# Side-chain swaps in a nanobody against a Bacillus restriction endonuclease

The target was a restriction endonuclease from Bacillus: MEQKIICFSACSSEAYKNFQESVEQPVSVNQLGKNIKVAIQEVDSSLDSVSIWAMRYSPKNQKLWEKIDEGDIALFYGNRKFISYGKIIKTLMCEQTAKNIFGDTIYKLLIIMEKNKAVDQKRDKLWNTFKYSEIARIQGMMIPNIKVQNELLQLHNNNISSLLNDLLEIKDNVG

The starting binder was a nanobody, numbered sequentially along its chain: DVQLQASGGGSVQAGGSLRLSCVASQNILTLYSMGWYRQVPGSQRERVALISSVFIDYAGSVEGRFTISRDNAKNSIYLQMNNLKPEDSAVYYCRAKGFRSYWGQGTQVTVSS

None of these binders was made or assayed, and all structures and binding effects are predictions.

## Leu31→Phe, Val54→Leu and Phe55→Leu

In the starting design, the first reference, Leu31 of CDR1 made no steady contact. In CDR2, Val54 packed against target Pro59, and Phe55 against target Gln62, Lys63 and Glu66. Predicted binding improved greatly with the three swaps, and this mutant became the reference.

The binder shifted, placing Leu54 against target Gln62 and Lys63 and Leu55 against target Lys63 and Lys67, while Phe31 still lacked a steady partner. Binder Ser52 replaced Ser33 in hydrogen bonding to target Glu66, and binder Arg45 paired its backbone with that of target Glu2. The leucines may have suited the hydrocarbon stems of the lysines, but no swap could be credited individually.

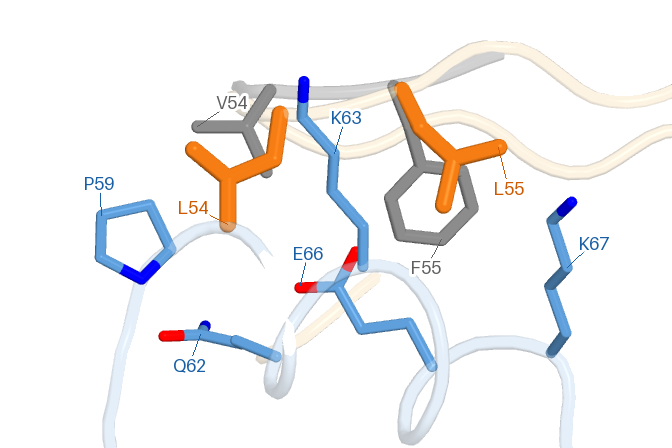
Val54→Leu and Phe55→Leu near target Pro59, Gln62, Lys63, Glu66 and Lys67, with the old binder superposed on the new pose (old side chains gray, new orange, target blue). Here and below, any dashes link polar atoms that lie close in one sampled model; the discussion ignores those that don't recur across predictions.

## Tyr32→Lys, Asp57→Gly and Ser101→Tyr

Tyr32 of CDR1 lay against target Trp65, Leu92 and Met93 and hydrogen bonded to the Met93 backbone. Asp57 only grazed target Lys67, as Ser101 did target Glu42, Glu70 and Lys90. Together, the swaps sharply lowered predicted affinity.

No reliable pose emerged. Replacing an aromatic ring with a charge on a hydrophobic patch was a plausible cause, although it was not isolated.

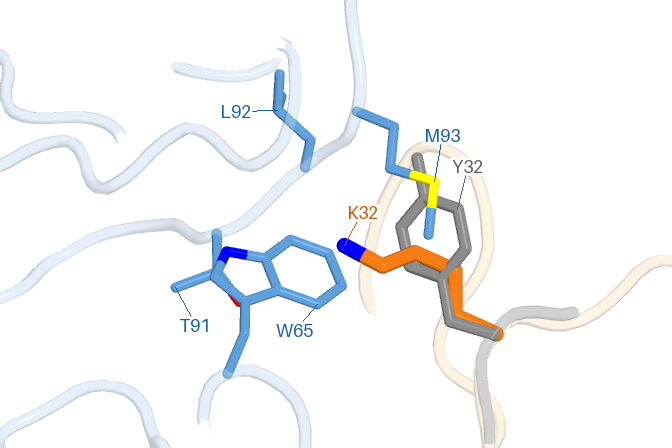
Tyr32→Lys, overlaid on the reference pose, near target Trp65, Leu92 and Met93.

## Leu54→Gly, Leu55→Tyr and Phe99→Asp

The leucines covered target Gln62, Lys63 and Lys67. Phe99 of CDR3 packed against target Asn35, Ile36, Ala39 and Leu92, with a backbone hydrogen bond to target Lys90. The mutant's computed affinity was greatly diminished relative to the reference.

Its placement was uncertain. Lost packing at 54, added bulk at 55 and a carboxylate in nonpolar surroundings at 99 could each have contributed.

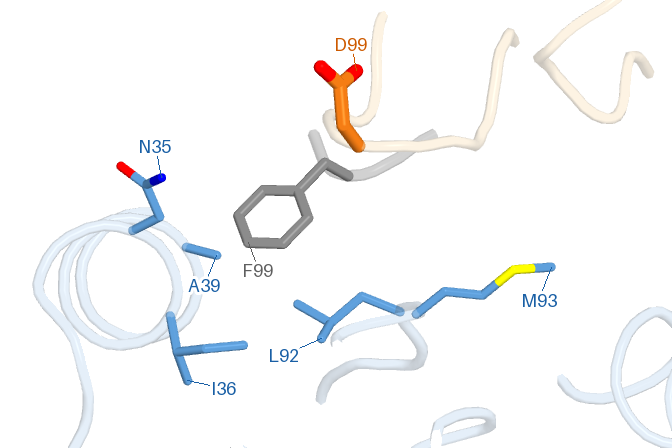
Phe99→Asp, overlaid on the reference pose, near target Asn35, Ile36, Ala39 and Leu92.

## Phe99→Glu

This swap changed only the ring resting on target Asn35, Ile36, Ala39 and Leu92. With it, the binder was expected to bind far worse.

Glu99 hydrogen bonded to target Asn35 but lost the ring's packing, and binder Tyr32 lost its hold on target Leu92 and the Met93 backbone. A polar contact apparently could not replace the hydrophobic cluster.

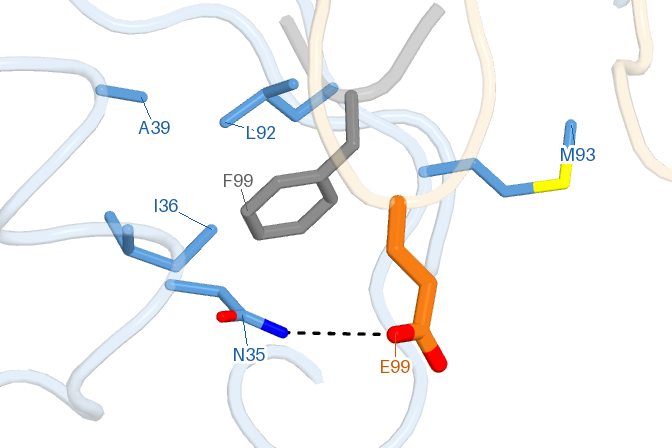
Phe99→Glu near target Asn35, Ile36, Ala39, Leu92 and Met93.

## Leu54→Val

Leu54 packed against target Gln62 and Lys63. With the original valine restored, modelled affinity fell.

Val54 touched the same residues, but binder Arg47 and Lys97 lost hydrogen bonds to the backbone of target Lys67 and Ile68, respectively. Leucine's longer reach may have seated the binder better, suggesting that it contributed to the first mutant's gain.

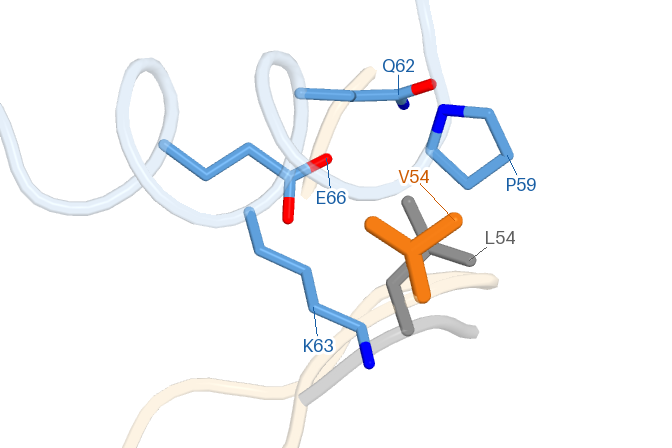
Leu54→Val near target Gln62 and Lys63.

## Leu50→Ile

Leu50 of CDR2 rested against target Glu66. Predicted binding deteriorated relative to the reference.

Ile50 only brushed Glu66. Because the two side chains are isomers, shape probably mattered more than hydrophobicity.

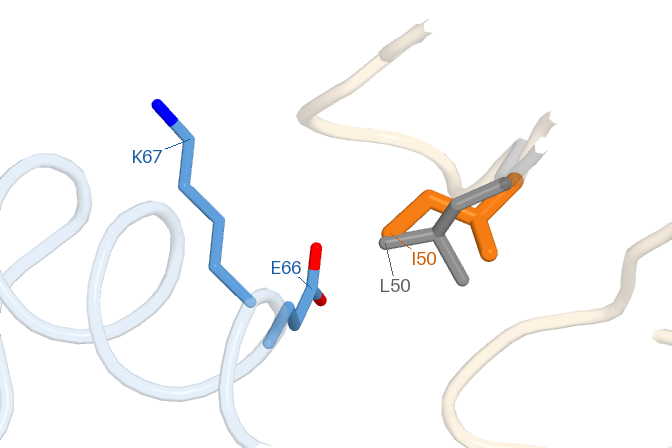
Leu50→Ile near target Glu66 and Lys67.

## Leu55→Ala

Leu55 spanned target Lys63 and Lys67. Alanine lowered computed affinity substantially.

Ala55 retained contact with Lys63 alone. A methyl group was probably too short to cover both lysine stems.

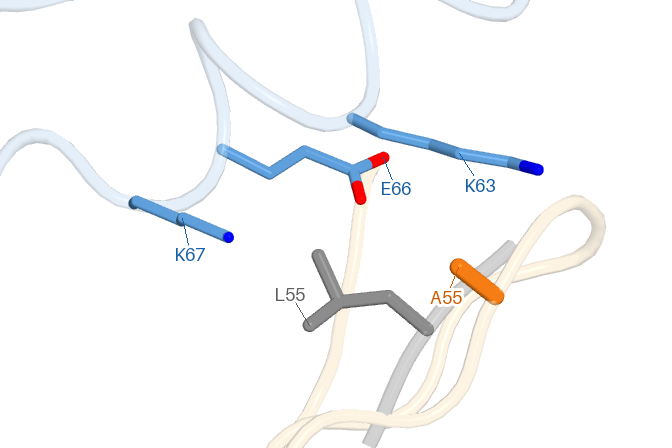
Leu55→Ala near target Lys63, Glu66 and Lys67.

## Arg100→Leu

Arg100 of CDR3 formed a salt bridge with target Glu42. Predicted affinity was improved by the swap, and the mutant became the reference.

Leu100 packed against target Ala39 and Glu42, and binder Gln44 gained contact with target Glu2. Salt bridges must offset the cost of shedding water, so extending the nonpolar surface beside binder Phe99 may have been worth more.

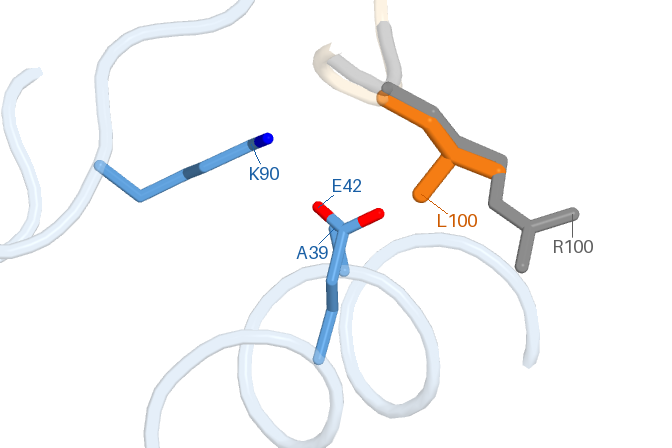
Arg100→Leu near target Ala39, Glu42 and Lys90.

## Ser101→Trp

Ser101 of CDR3 made only glancing contact with target Glu42, Glu70 and Lys90. With tryptophan there, the binder was expected to bind better, and this mutant was carried forward.

Trp101 packed against target Glu70, Lys90 and Thr91 and hydrogen bonded to the Thr91 backbone. Binder Lys97 exchanged its hydrogen bond to Thr91 for a salt bridge with target Asp69, which binder Tyr37 also now touched. The indole likely filled space that serine had left empty.

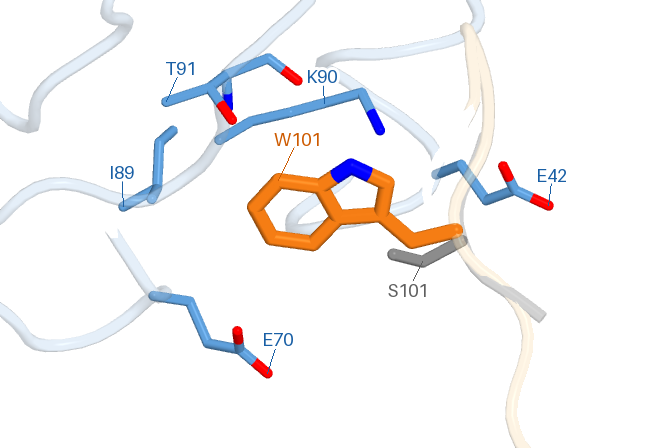
Ser101→Trp near target Glu70, Lys90 and Thr91.

## Leu55→Lys

Leu55 still lay across target Lys63 and Lys67. With lysine introduced, modelled affinity fell steeply.

The mutant could not be placed with confidence. Repulsion from the target's lysines probably compounded the loss of leucine's packing.

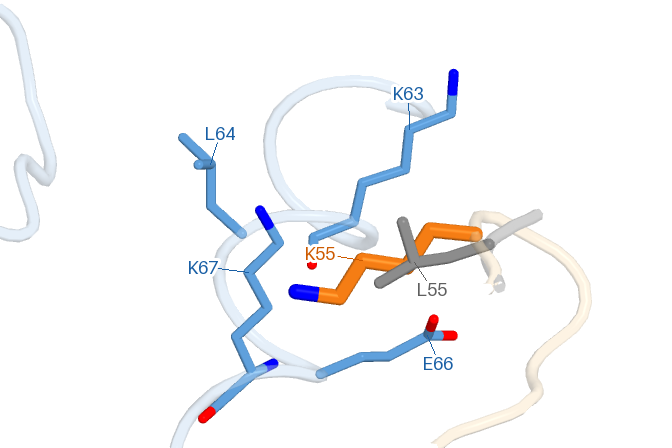
Leu55→Lys, overlaid on the reference pose, near target Lys63, Glu66 and Lys67.

## Leu55→Ser

Serine replaced the same leucine against target Lys63 and Lys67. Predicted binding deteriorated severely relative to the reference.

No dependable pose was obtained. Since uncharged serine and alanine both fared poorly, the position appeared to need nonpolar bulk as well as freedom from repulsion.

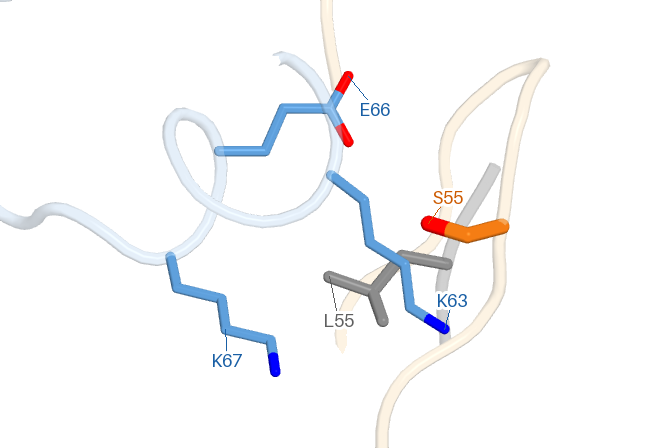
Leu55→Ser near target Lys63, Glu66 and Lys67.

## Leu50→Gln, Arg95→Asn and Phe99→Leu

Leu50 touched target Glu66, Arg95 of CDR3 formed salt bridges with target Asp69 and Glu70, and Phe99 occupied the patch around target Ile36 and Leu92. The combination greatly lowered computed affinity.

The binding mode was unresolved. Added polarity at 50, lost charge pairing at 95 and the missing ring at 99 were all possible causes.

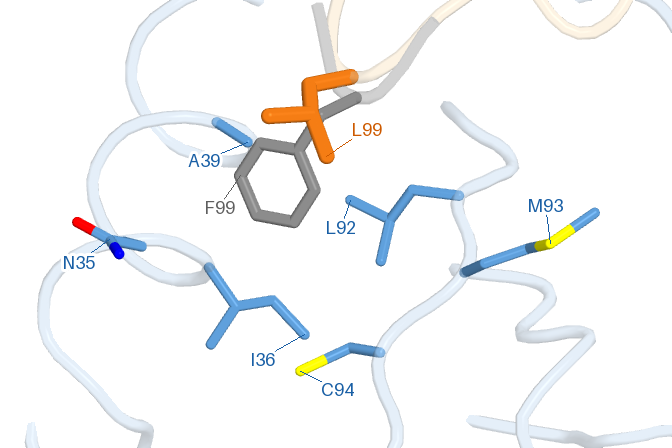
Phe99→Leu, overlaid on the reference pose, near target Asn35, Ile36, Ala39 and Leu92.

## Leu50→Tyr

Here only the leucine against target Glu66 was changed. Predicted affinity was much diminished relative to the reference.

The model gave no trustworthy pose. The ring may have been too large for a site that, as isoleucine had suggested, was sensitive to shape.

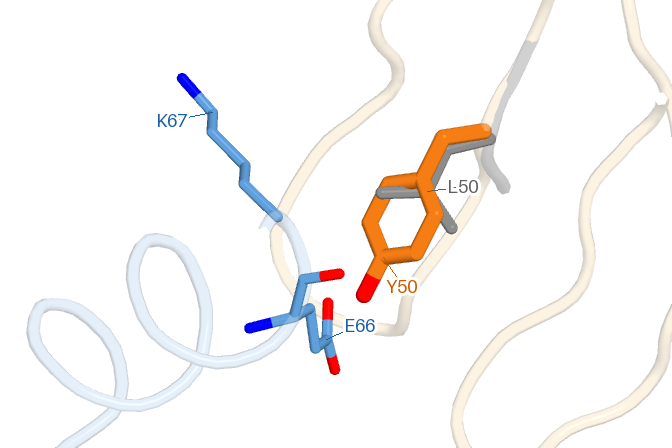
Leu50→Tyr, overlaid on the reference pose, near target Glu66 and Lys67.

## Phe99→Ala

This swap removed the ring from target Asn35, Ile36, Ala39 and Leu92. The mutant was expected to bind far worse.

Ala99 scarcely reached target Ala39 and Leu92. Binder Tyr32 also lost contact with Leu92, and binder Arg95 lost its salt bridge to target Asp69. As no charge was added, lost packing appeared sufficient to explain the decline.

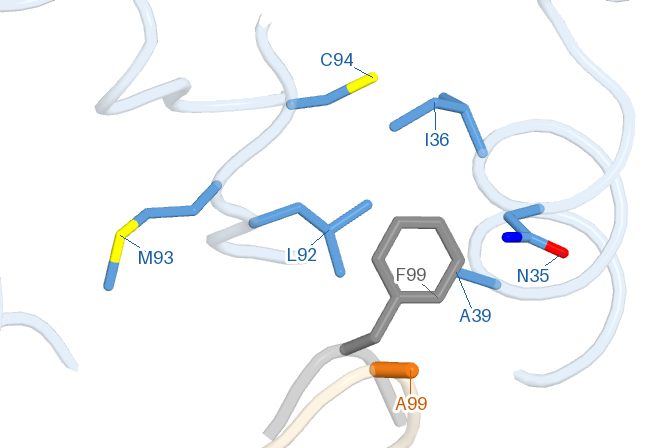
Phe99→Ala near target Asn35, Ile36, Ala39 and Leu92.

## Phe99→Glu alongside Leu100 and Trp101

Glutamate again replaced the ring on target Asn35, Ile36, Ala39 and Leu92, now in the reference carrying Leu100 and Trp101. With this swap, modelled affinity fell sharply.

Glu99 touched and hydrogen bonded to target Asn35, while binder Tyr32 again let go of target Leu92 and the Met93 backbone. The added packing nearby evidently did not compensate for the ring.

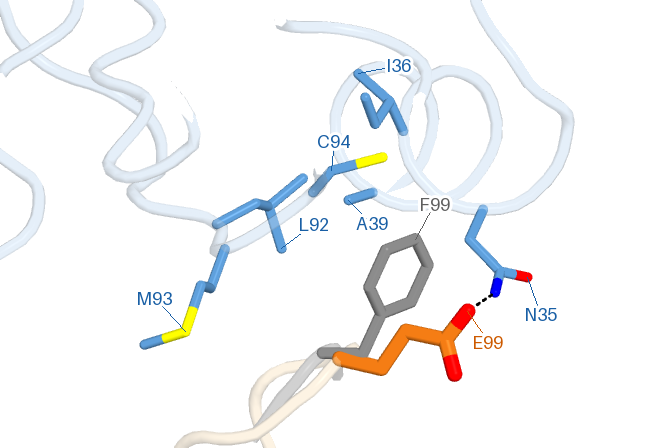
Phe99→Glu near target Asn35, Ile36, Ala39, Leu92 and Met93.

## Final design and target preferences

The best design carried Leu31→Phe, Val54→Leu, Phe55→Leu, Arg100→Leu and Ser101→Trp. Its interface was modelled with confidence, and its predicted binding far exceeded that of the starting design.

Final sequence: DVQLQASGGGSVQAGGSLRLSCVASQNILTFYSMGWYRQVPGSQRERVALISSLLIDYAGSVEGRFTISRDNAKNSIYLQMNNLKPEDSAVYYCRAKGFLWYWGQGTQVTVSS

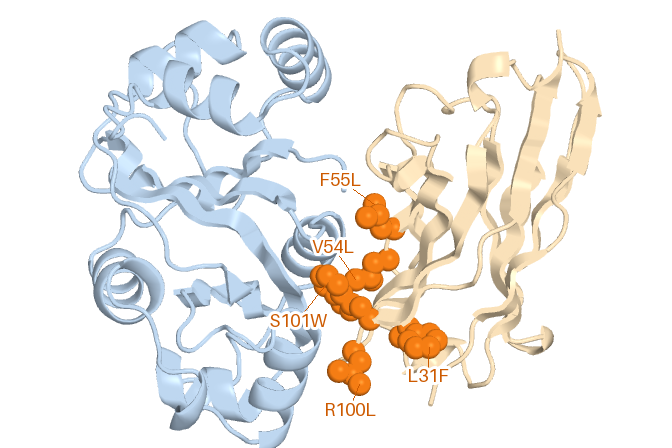
The final complex, with the target pale blue, the binder pale orange and the side chains that differ from the start as orange spheres.

The predictions favored a hydrophobic CDR3, with Phe99 on target Ile36, Ala39 and Leu92, Leu100 beside target Ala39, and Trp101 against target Glu70, Lys90 and Thr91. In CDR2, they favored leucine at 50, 54 and 55, along the target helix bearing Gln62, Lys63, Glu66 and Lys67. Binder Tyr32 on target Trp65, Leu92 and Met93, and binder Arg47, Arg95 and Lys97 at the acidic patch of target Asp69 and Glu70, also carried the interface, although none was changed alone.

The predictions argued against small or acidic residues at 99, small, polar or positive residues at 55, and isoleucine or tyrosine at 50. Overall, they favored nonpolar side chains of the appropriate size and shape, even where that meant giving up the salt bridge to target Glu42.